# Side-chain swaps in a minibinder against an FeS cluster biogenesis domain-containing protein

The site on this FeS cluster biogenesis domain-containing protein posed a problem of mixed chemistry. A short helix and the segments around it offered proline, tyrosine and methionine side chains, which suit nonpolar partners, while nearby loops presented an arginine and polar groups that are costly to shield from water unless paired. A 79-residue helical minibinder had to accommodate both kinds of surface.

Target sequence: MTAPEKVTGVELTEAAQQKASALLAQEGRDDLSLRIAVQPGGCAGLRYQLFFDDRSLDGDLVDEYEGVNLVVDRMSSPYLMGAKIDFADTIESQGFTIDNPNATGSCACGDSFS

Starting binder sequence: SRRRREDLMYDMMYEIMKRIVKLKRKLSFDEWRKIISDVLREFGVNFDVDRMAARLKAGYEANKAPGFVAAMRAVVAEN

Here is the predicted structure of the unmutated complex.
């Protein structure tokens, strides 16, 4: 539990926090954050991008978790408000997932929405 | 900078969306109007609150966040 109030509007689940923190520990860098962004693309017209990033952009929103910071840029924030980043560990797949209840549609691949 | 108007638009969208999504239920027109009025006052922007509320509410209900963003861009472009 962090003391500061969360500001990105995006939730990073405990599973996602643990996985992201473990990946960052393997990198050996202390200047990386987990960034989520929305850009044009994909079969549904908009695409999520989730990646480790060392940039600090004007208007970035930052939430501090144990072992990882989550960053959302100013332009992406309205699209992502209320979204949840989780980590799936199933027999068929392992990876971060994004559930955005404020989007109406998604591609079958799960990486695009409209 | 020349991006000052877009920055203002995005900042207002953040504040409106944060308040809309926090309630986790469908909001009435009066609730939309109140939130928008408060945000416009906080930013010192003189848009027509009723028209803006009607358009943002319609956009959000039709297509959630992407619909809201499209409606907001149209509102800003008209003012």
């Amino acid at each position: 539990m962090t003391a500061p109030e969360k500001v990105t509007g995006v939730e990073l689940t405990e599973a996602a926090q643990q996985k992201a923190s473990a990946l960052l520990a393997q990198e050996g860098r202390d200047d990386l954050s987990l960034r989520i962004a929305v850009q044009p693309g994909g079969c549904a017209g908009l695409r999520y991008q989730l990646f480790f990033d060392d940039r600090s952009l004007d208007g970035d929103l930052v939430d501090e978790y144990e072992g990882v910071n989550l960053v959302v840029d100013r332009m992406s924030s309205p699209y992502l408000m209320g979204a949840k980043i989780d980590f799936a560990d199933t027999i068929e797949s392992q990876g971060f997932t994004i559930d955005n209840p404020n989007a109406t549609g998604s591609c079958a691949c799960g990486d695009s929405f409209s | 900078s020349r991006r000052r108007r877009e920055d203002l638009m995005y900042d207002m969208m953040y504040e409106i969306m944060k308040r809309i999504v926090k309630l986790k239920r469908k909001l009435s027109f009066d609730e939309w109007r109140k939130i928008i009025s408060d945000v416009l006052r906080e930013f010192g922007v003189n848009f027509d609150v009723d028209r803006m509320a009607a358009r943002l509410k319609a956009g959000y209900e039709a297509n959630k966040a992407p619909g809201f963003v499209a409606a907001m861009r149209a509102v800003v472009a008209e003012n």

The structures, and every judgment of whether binding rose, fell or held steady, came from computation rather than measurement. Each variant was built on and compared with the best design so far, called the reference. All swaps were in the binder.

## Tyr10→Arg/Lys64→Glu

Binder Tyr10, in helix 1, lay against target Arg74 and Met75, and the loop residue Lys64 against target Asn102, Ala103 and Thr104. The calculation strongly disfavored the variant, which had no reliable binding pose. Placing an arginine beside target Arg74 may have caused repulsion, although the charge reversal at position 64 could also have contributed.

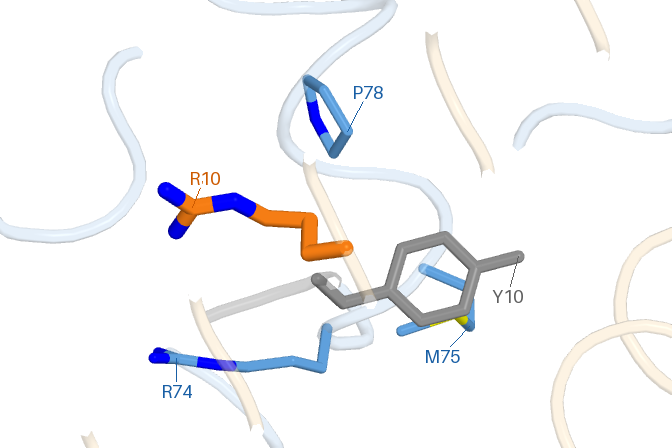
Tyr10→Arg near target Arg74, Met75 and Pro78, with the old side chain gray, the new one orange and target residues blue. Each close-up shows one of several predicted models, with close polar atoms joined by dashes; the discussion ignores those that don't recur across predictions.

## Ala62→Ser/Ala65→Leu

Binder Ala62, in helix 3, only grazed target Thr104. Ala65, in helix 4, touched target Tyr79 and Asn102 and shared a backbone-to-backbone hydrogen bond with the latter. This pair was heavily disfavored, and no dependable complex emerged. Where two backbones approach so closely, there may be little room for leucine.

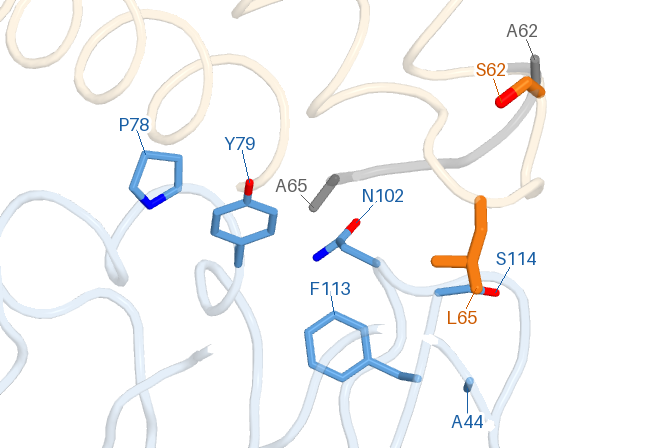
Ala62→Ser/Ala65→Leu, superposed on the reference pose near target Tyr79 and Asn102.

## Lys18→Arg/Tyr60→Trp/Ala70→Lys

In helix 1, binder Lys18 rested on target Met81; in helix 3, Tyr60 contacted and hydrogen-bonded to target Asn102. Ala70, in helix 4, had no persistent partner. The calculation came down firmly against the combination and could not place it with confidence. All three side chains had grown, and the loss could not be assigned among them.

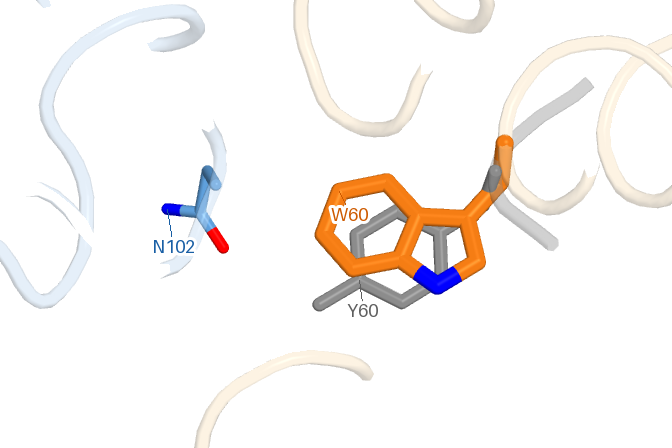
Tyr60→Trp beside target Asn102.

## Tyr10→Ala/Asp11→Met

Both binder residues engaged target Arg74: Tyr10 by lying alongside it and Met75, Asp11 through a salt bridge. Their replacement was strongly disfavored, leaving the binding mode uncertain. Removing an aromatic surface and a complementary charge together probably left the arginine poorly supported.

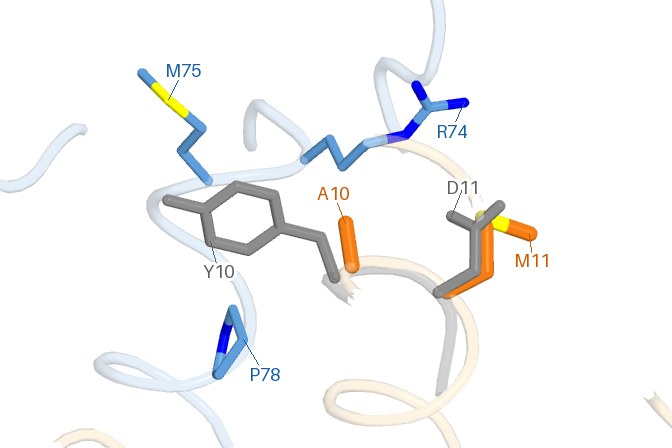
Tyr10→Ala/Asp11→Met, superposed on the reference pose near target Arg74, Met75 and Pro78.

## Tyr10→Phe/Ala65→Pro

Binder Tyr10 covered target Arg74 and Met75, while Ala65 met target Tyr79 and bonded to the backbone of Asn102. The variant was disfavored by a wide margin and yielded no trustworthy pose. Phenylalanine lacks only the tyrosine hydroxyl, whereas proline removes the backbone NH and restricts the chain, making it the likelier, though unproven, cause.

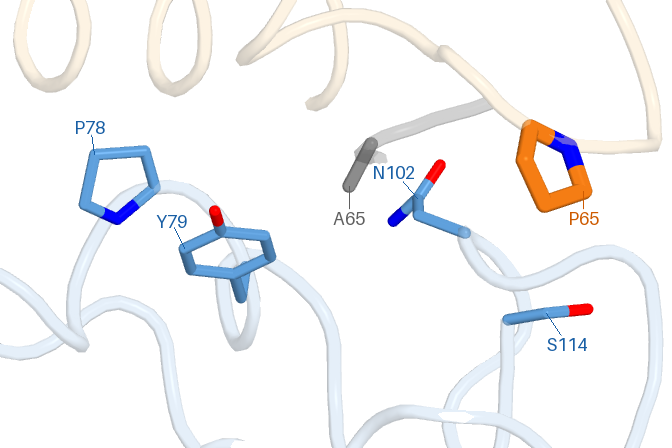
Ala65→Pro, superposed on the reference pose near target Pro78, Tyr79 and Asn102.

## Tyr60→Trp/Pro66→Glu/Val75→Ile

Binder Tyr60 hydrogen-bonded to target Asn102, and Pro66, in helix 4, touched target Leu46, Tyr79, Phe113 and Ser114. Val75, in the same helix, made no steady contact. The calculation favored this variant, and it became the reference.

Trp60 lay against target Asn102 without the hydrogen bond, Glu66 retained only target Leu46 and Tyr79, and Ile75 remained out of contact. Binder Tyr14 also lost its side-chain packing with target Val7, Lys18 its contact with target Met81, and Asn63 its hydrogen bond to target Thr104. The contacts thus did not explain the gain. A broader ring at position 60, or a glutamate suited to the positive end of the helix dipole, might have helped.

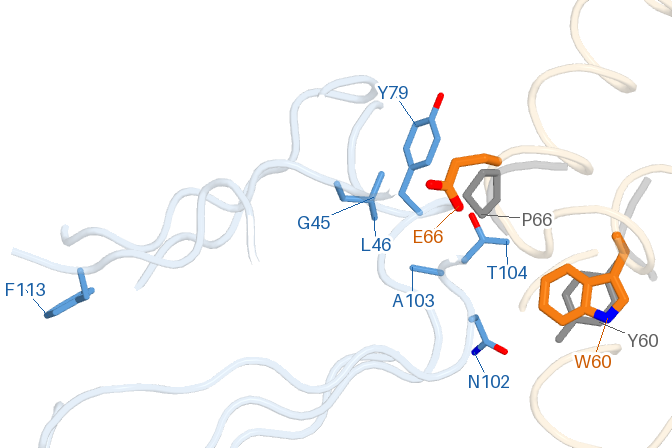
Tyr60→Trp/Pro66→Glu near target Leu46, Tyr79 and Asn102.

## Glu61→Asp/Ala70→Lys

Neither binder Glu61, in helix 3, nor Ala70, in helix 4, consistently reached the target. The pair was favored by the calculation and carried forward. The new residues also stayed clear, but binder Lys18 regained target Met81 and Val69 added contact with target Pro78, suggesting an indirect adjustment of the helices. With Trp60 and Lys70 both now accepted, Lys18→Arg became the main suspect in the earlier triple swap, albeit in a different background.

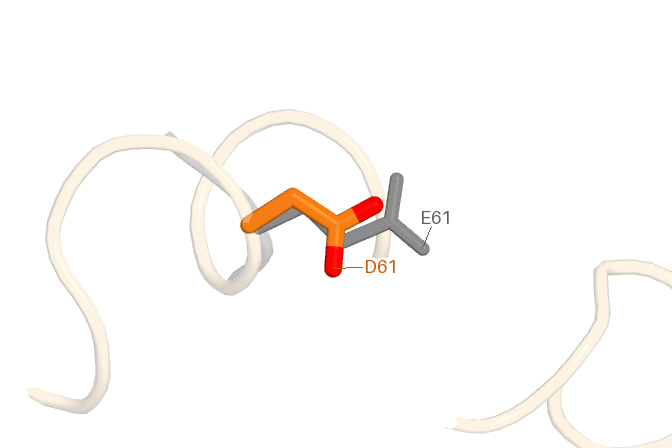
Glu61→Asp, with no target residue close enough to be drawn.

## Tyr14→Ile/Ala65→Phe

Binder Tyr14, in helix 1, hydrogen-bonded to the backbone of target Val7 and nestled against target Leu61 and Met81. Ala65 sat by target Tyr79 and Asn102. The swaps were sharply disfavored, and no credible pose was found. Isoleucine cannot supply the tyrosine's hydrogen bond, and phenylalanine may have crowded the backbone pairing.

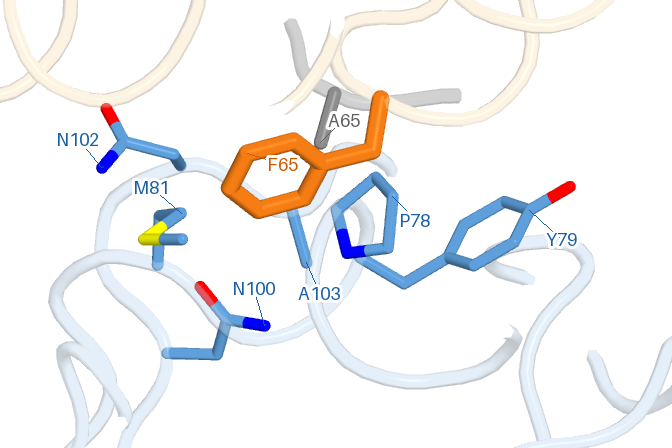
Ala65→Phe near target Pro78, Tyr79 and Asn102.

## Asn63→Glu/Ala65→Asn/Glu66→Arg

The binder's loop residue Asn63 brushed target Gly105 and Ser106, Ala65 paired with the backbone of target Asn102, and Glu66 leaned on target Leu46 and Tyr79. The calculation strongly disfavored the set.

Asn65 touched target Tyr79 and Asn102 and hydrogen-bonded to the backbone of Pro78 and Tyr79, but the original backbone pairing disappeared. Glu63 only skimmed target Thr104, Arg66 only skimmed target Ala44, Tyr79 and Ser114, and binder Lys18 left target Met81. The new hydrogen bonds apparently did not compensate for what was lost.

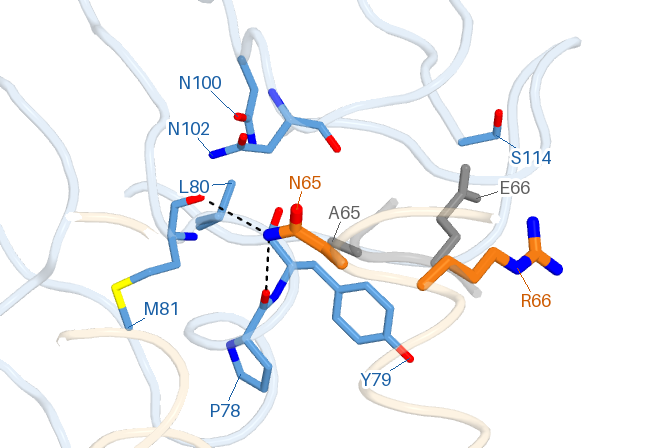
Ala65→Asn/Glu66→Arg near target Pro78, Tyr79 and Asn102.

## Tyr14→Trp/Val69→Leu

Binder Tyr14 bridged target Val7, Leu61 and Met81, and Val69, in helix 4, abutted target Pro78 and Tyr79. Enlarging both was heavily disfavored and left the binder without a well-defined position. Either site may have been closely fitted already, and an indole would place its hydrogen-bond donor differently from a phenol.

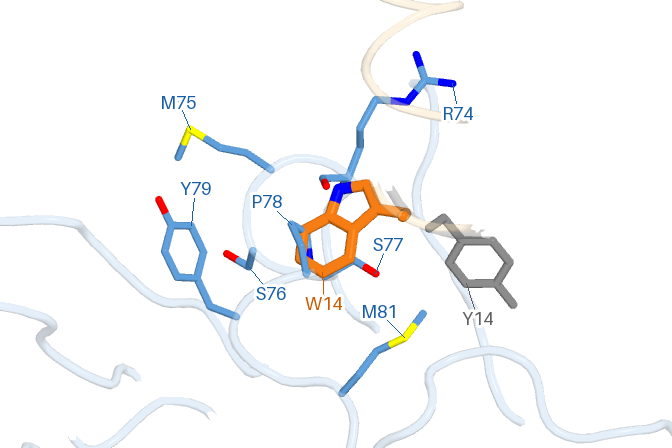
Tyr14→Trp, superposed on the reference pose near target Ser77, Pro78 and Met81.

## Tyr10→Asp/Glu66→Ala

Binder Tyr10 flanked target Arg74 and Met75, and Glu66 reached target Leu46 and Tyr79. The calculation disfavored the variant severely, with no reliable arrangement of the chains. Although aspartate could in principle pair with the arginine, both swaps removed surface that probably mattered for packing.

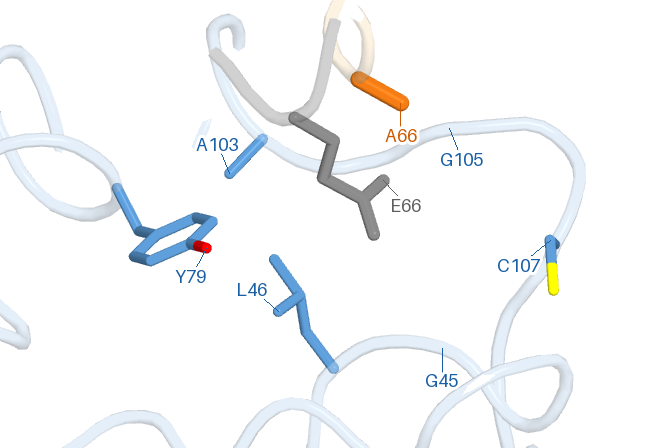
Glu66→Ala, superposed on the reference pose near target Leu46 and Tyr79.

## Tyr10→Met/Lys64→Leu/Val69→Phe

Here binder Tyr10 contacted target Arg74 and Met75, Lys64 touched target Asn102, and Val69 met target Pro78 and Tyr79. This combination, too, was strongly disfavored and could not be positioned dependably. Nonpolar character alone seemed insufficient: methionine lacks a flat ring, leucine suits a polar loop poorly, and phenylalanine may overfill the valine's space.

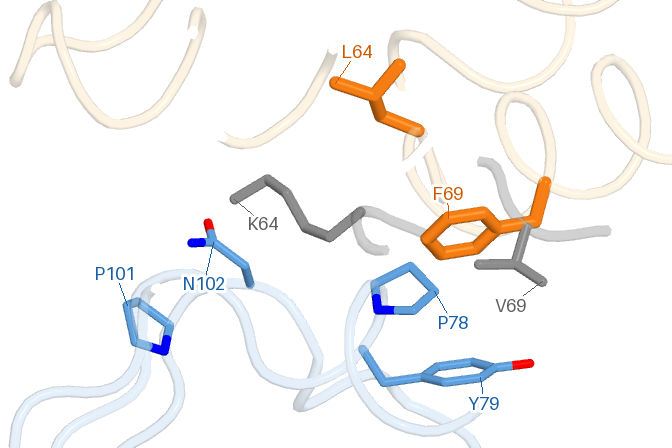
Lys64→Leu/Val69→Phe, superposed on the reference pose near target Pro78, Tyr79 and Asn102.

## Lys64→Met/Glu66→Phe

Binder Lys64 bordered target Asn102, and Glu66 lay over target Leu46 and Tyr79. The calculation weighed heavily against the pair, and the pose was unresolved. Both original residues offer methylene groups for contact and a charged tip that can face water, a combination that neither replacement provides and that this region may prefer.

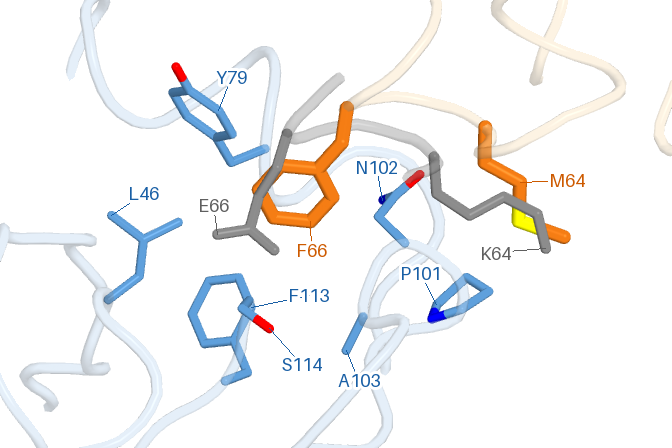
Lys64→Met/Glu66→Phe near target Leu46, Tyr79 and Asn102.

## Tyr10→His/Glu66→Arg

The binder's Tyr10 had target Arg74 and Met75 as neighbors, and its Glu66 had target Leu46 and Tyr79. The variant was disfavored by a large margin.

His10 hydrogen-bonded to the backbone of target Arg74 and touched Arg74 and Pro78, but not Met75. Arg66 again made only glancing contacts, with target Ala44, Gly45 and Tyr79. Binder Asp7 traded packing with target Arg74 for a backbone hydrogen bond, Tyr14 gained target Ser77, and Val69 lost target Pro78. Added polar contacts seemingly failed to offset the lost nonpolar ones.

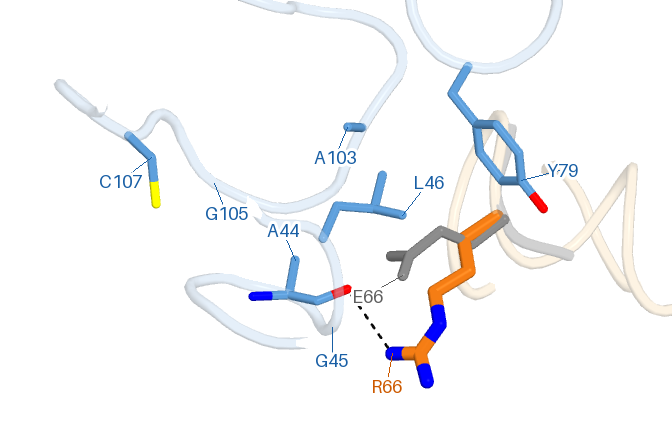
Glu66→Arg near target Ala44, Gly45, Leu46 and Tyr79.

## Tyr10→Val/Ala65→Ile/Glu66→Tyr

Binder Tyr10 adjoined target Arg74 and Met75, while Ala65 and Glu66 shared target Tyr79 and also engaged Asn102 and Leu46, respectively. Strongly disfavored by the calculation, the variant produced no convincing complex. Valine probably covered too little surface, while two bulkier residues may have obstructed the approach of helix 4.

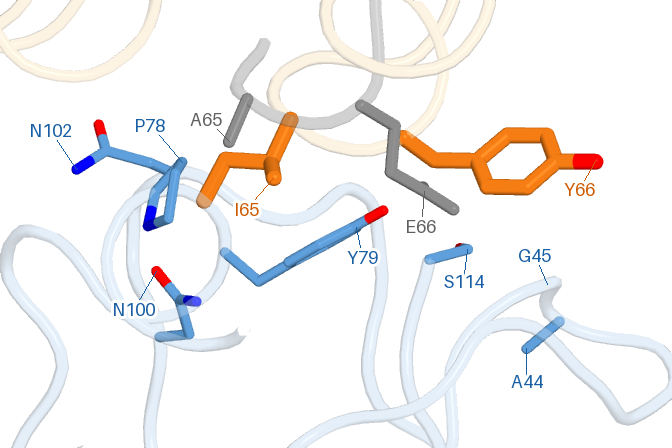
Ala65→Ile/Glu66→Tyr near target Pro78, Tyr79 and Asn102.

## Ile20→Val/Phe43→Gln

Binder Ile20, in helix 1, and Phe43, in helix 2, had no lasting contact with the target. The calculation favored their replacement, and this variant became the reference. Neither new residue joined the interface; binder Asp7 lost its packing with target Arg74 while keeping their salt bridge, and Asp11 lost its salt bridge to that arginine. These contacts did not account for the improvement, which may have arisen within the binder's own fold.

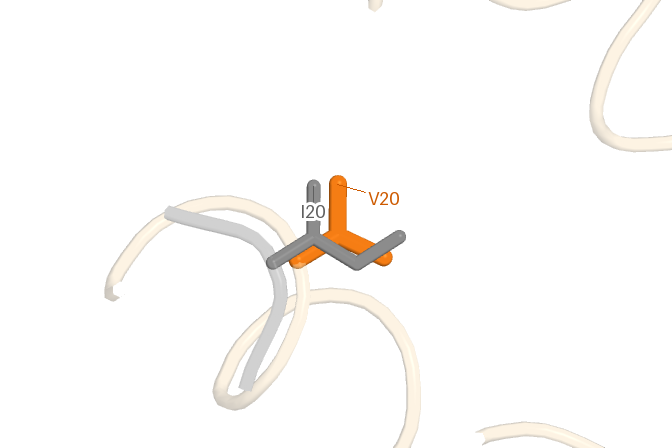
Ile20→Val, with no target residue near enough to be shown.

## Tyr14→Ile/Val21→Ala/Val69→Ile

Binder Tyr14 bonded to the backbone of target Val7 and touched target Leu61 and Met81. Val21, in helix 1, also met target Met81, and Val69 met target Pro78 and Tyr79. The swaps were sharply disfavored, and no pose could be trusted. Loss of the hydrogen bond and thinner coverage of the methionine were plausible causes, although Ile69 could not be cleared.

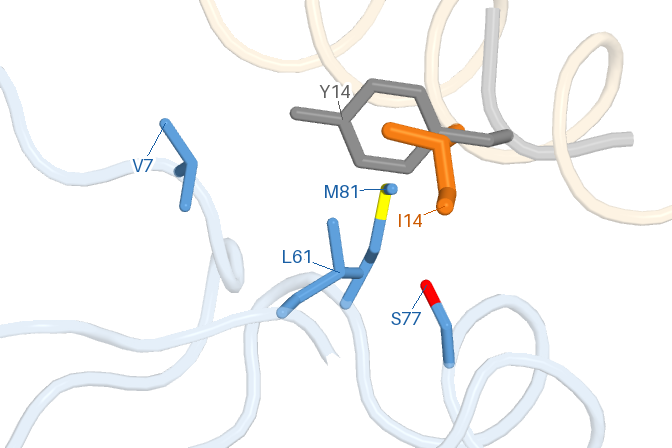
Tyr14→Ile, superposed on the reference pose near target Val7, Leu61 and Met81.

## Asp7→Asn/Lys18→Ser/Val21→Met

Along helix 1, binder Asp7 formed a salt bridge with target Arg74, while Lys18 and Val21 both touched target Met81. The calculation strongly disfavored the variant.

The binder adopted a different pose, with Asn7 touching and hydrogen-bonding to target Arg55, Ser18 grazing target Met75, and Met21 against target Met75, Pro78 and Tyr79. Removing the charge pair while reshaping the contacts with target Met81 probably freed the helix to move.

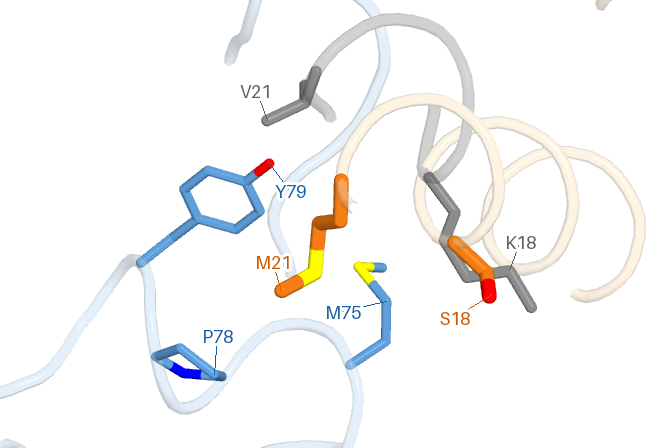
Lys18→Ser/Val21→Met near target Met75, Pro78 and Tyr79, with the old binder superposed on the new pose.

## Tyr10→Leu/Asn63→Tyr

Binder Tyr10 lay against target Arg74 and Met75, and in this reference Asn63 hydrogen-bonded to target Thr104. The pair was disfavored by the calculation, clearly but less severely than the other rejected variants.

Leu10 kept both neighbors, whereas Tyr63 touched target Thr104 without a hydrogen bond. Target Arg74 gained a backbone hydrogen bond with binder Asp7 and recovered its salt bridge with Asp11. Leucine apparently supplied some of the needed surface, and the deficit could have reflected either the missing ring or the lost bond.

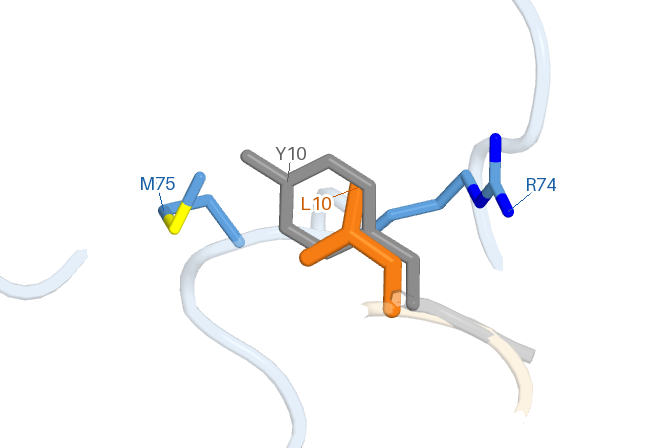
Tyr10→Leu beside target Arg74 and Met75.

## The resulting design and the demands of the site

The best design carried Ile20→Val/Phe43→Gln/Tyr60→Trp/Glu61→Asp/Pro66→Glu/Ala70→Lys/Val75→Ile. The calculation favored it greatly over the start, and its interface was modelled with confidence.

Final binder sequence: SRRRREDLMYDMMYEIMKRVVKLKRKLSFDEWRKIISDVLREQGVNFDVDRMAARLKAGWDANKAEGFVKAMRAIVAEN

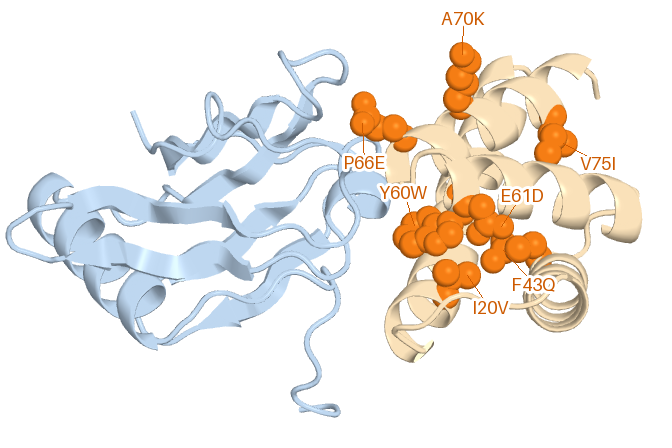
The final complex, with the target pale blue, the binder pale orange and side chains differing from the start as orange spheres.

Because swaps always came in groups, preferences at single positions remain inferences. Along binder helix 1, the predictions favored an acidic Asp7 opposite target Arg74, the ring of Tyr10 over target Arg74 and Met75, and Tyr14 with its hydrogen bond to the backbone of target Val7. Binder Met13 and Met17 covered target Pro78, while Tyr14, Met17, Lys18 and Val21 surrounded target Met81. The salt bridge from binder Asp11 appeared dispensable.

On the other side of the interface, the predictions favored binder Trp60 and Lys64 against target Asn102, a polar Asn63 at target Thr104, and a small Ala65 permitting backbone pairing with target Asn102. They also favored Glu66 beside target Leu46 and Tyr79, and a compact Val69 against target Pro78 and Tyr79.

The calculations argued against replacing binder Tyr10 or Tyr14, enlarging Ala65 or Val69, removing the charge at position 64, or putting arginine or an aromatic residue at position 66. Every favored variant left the contacting residues of helix 1 and Ala65 intact and included swaps outside the interface.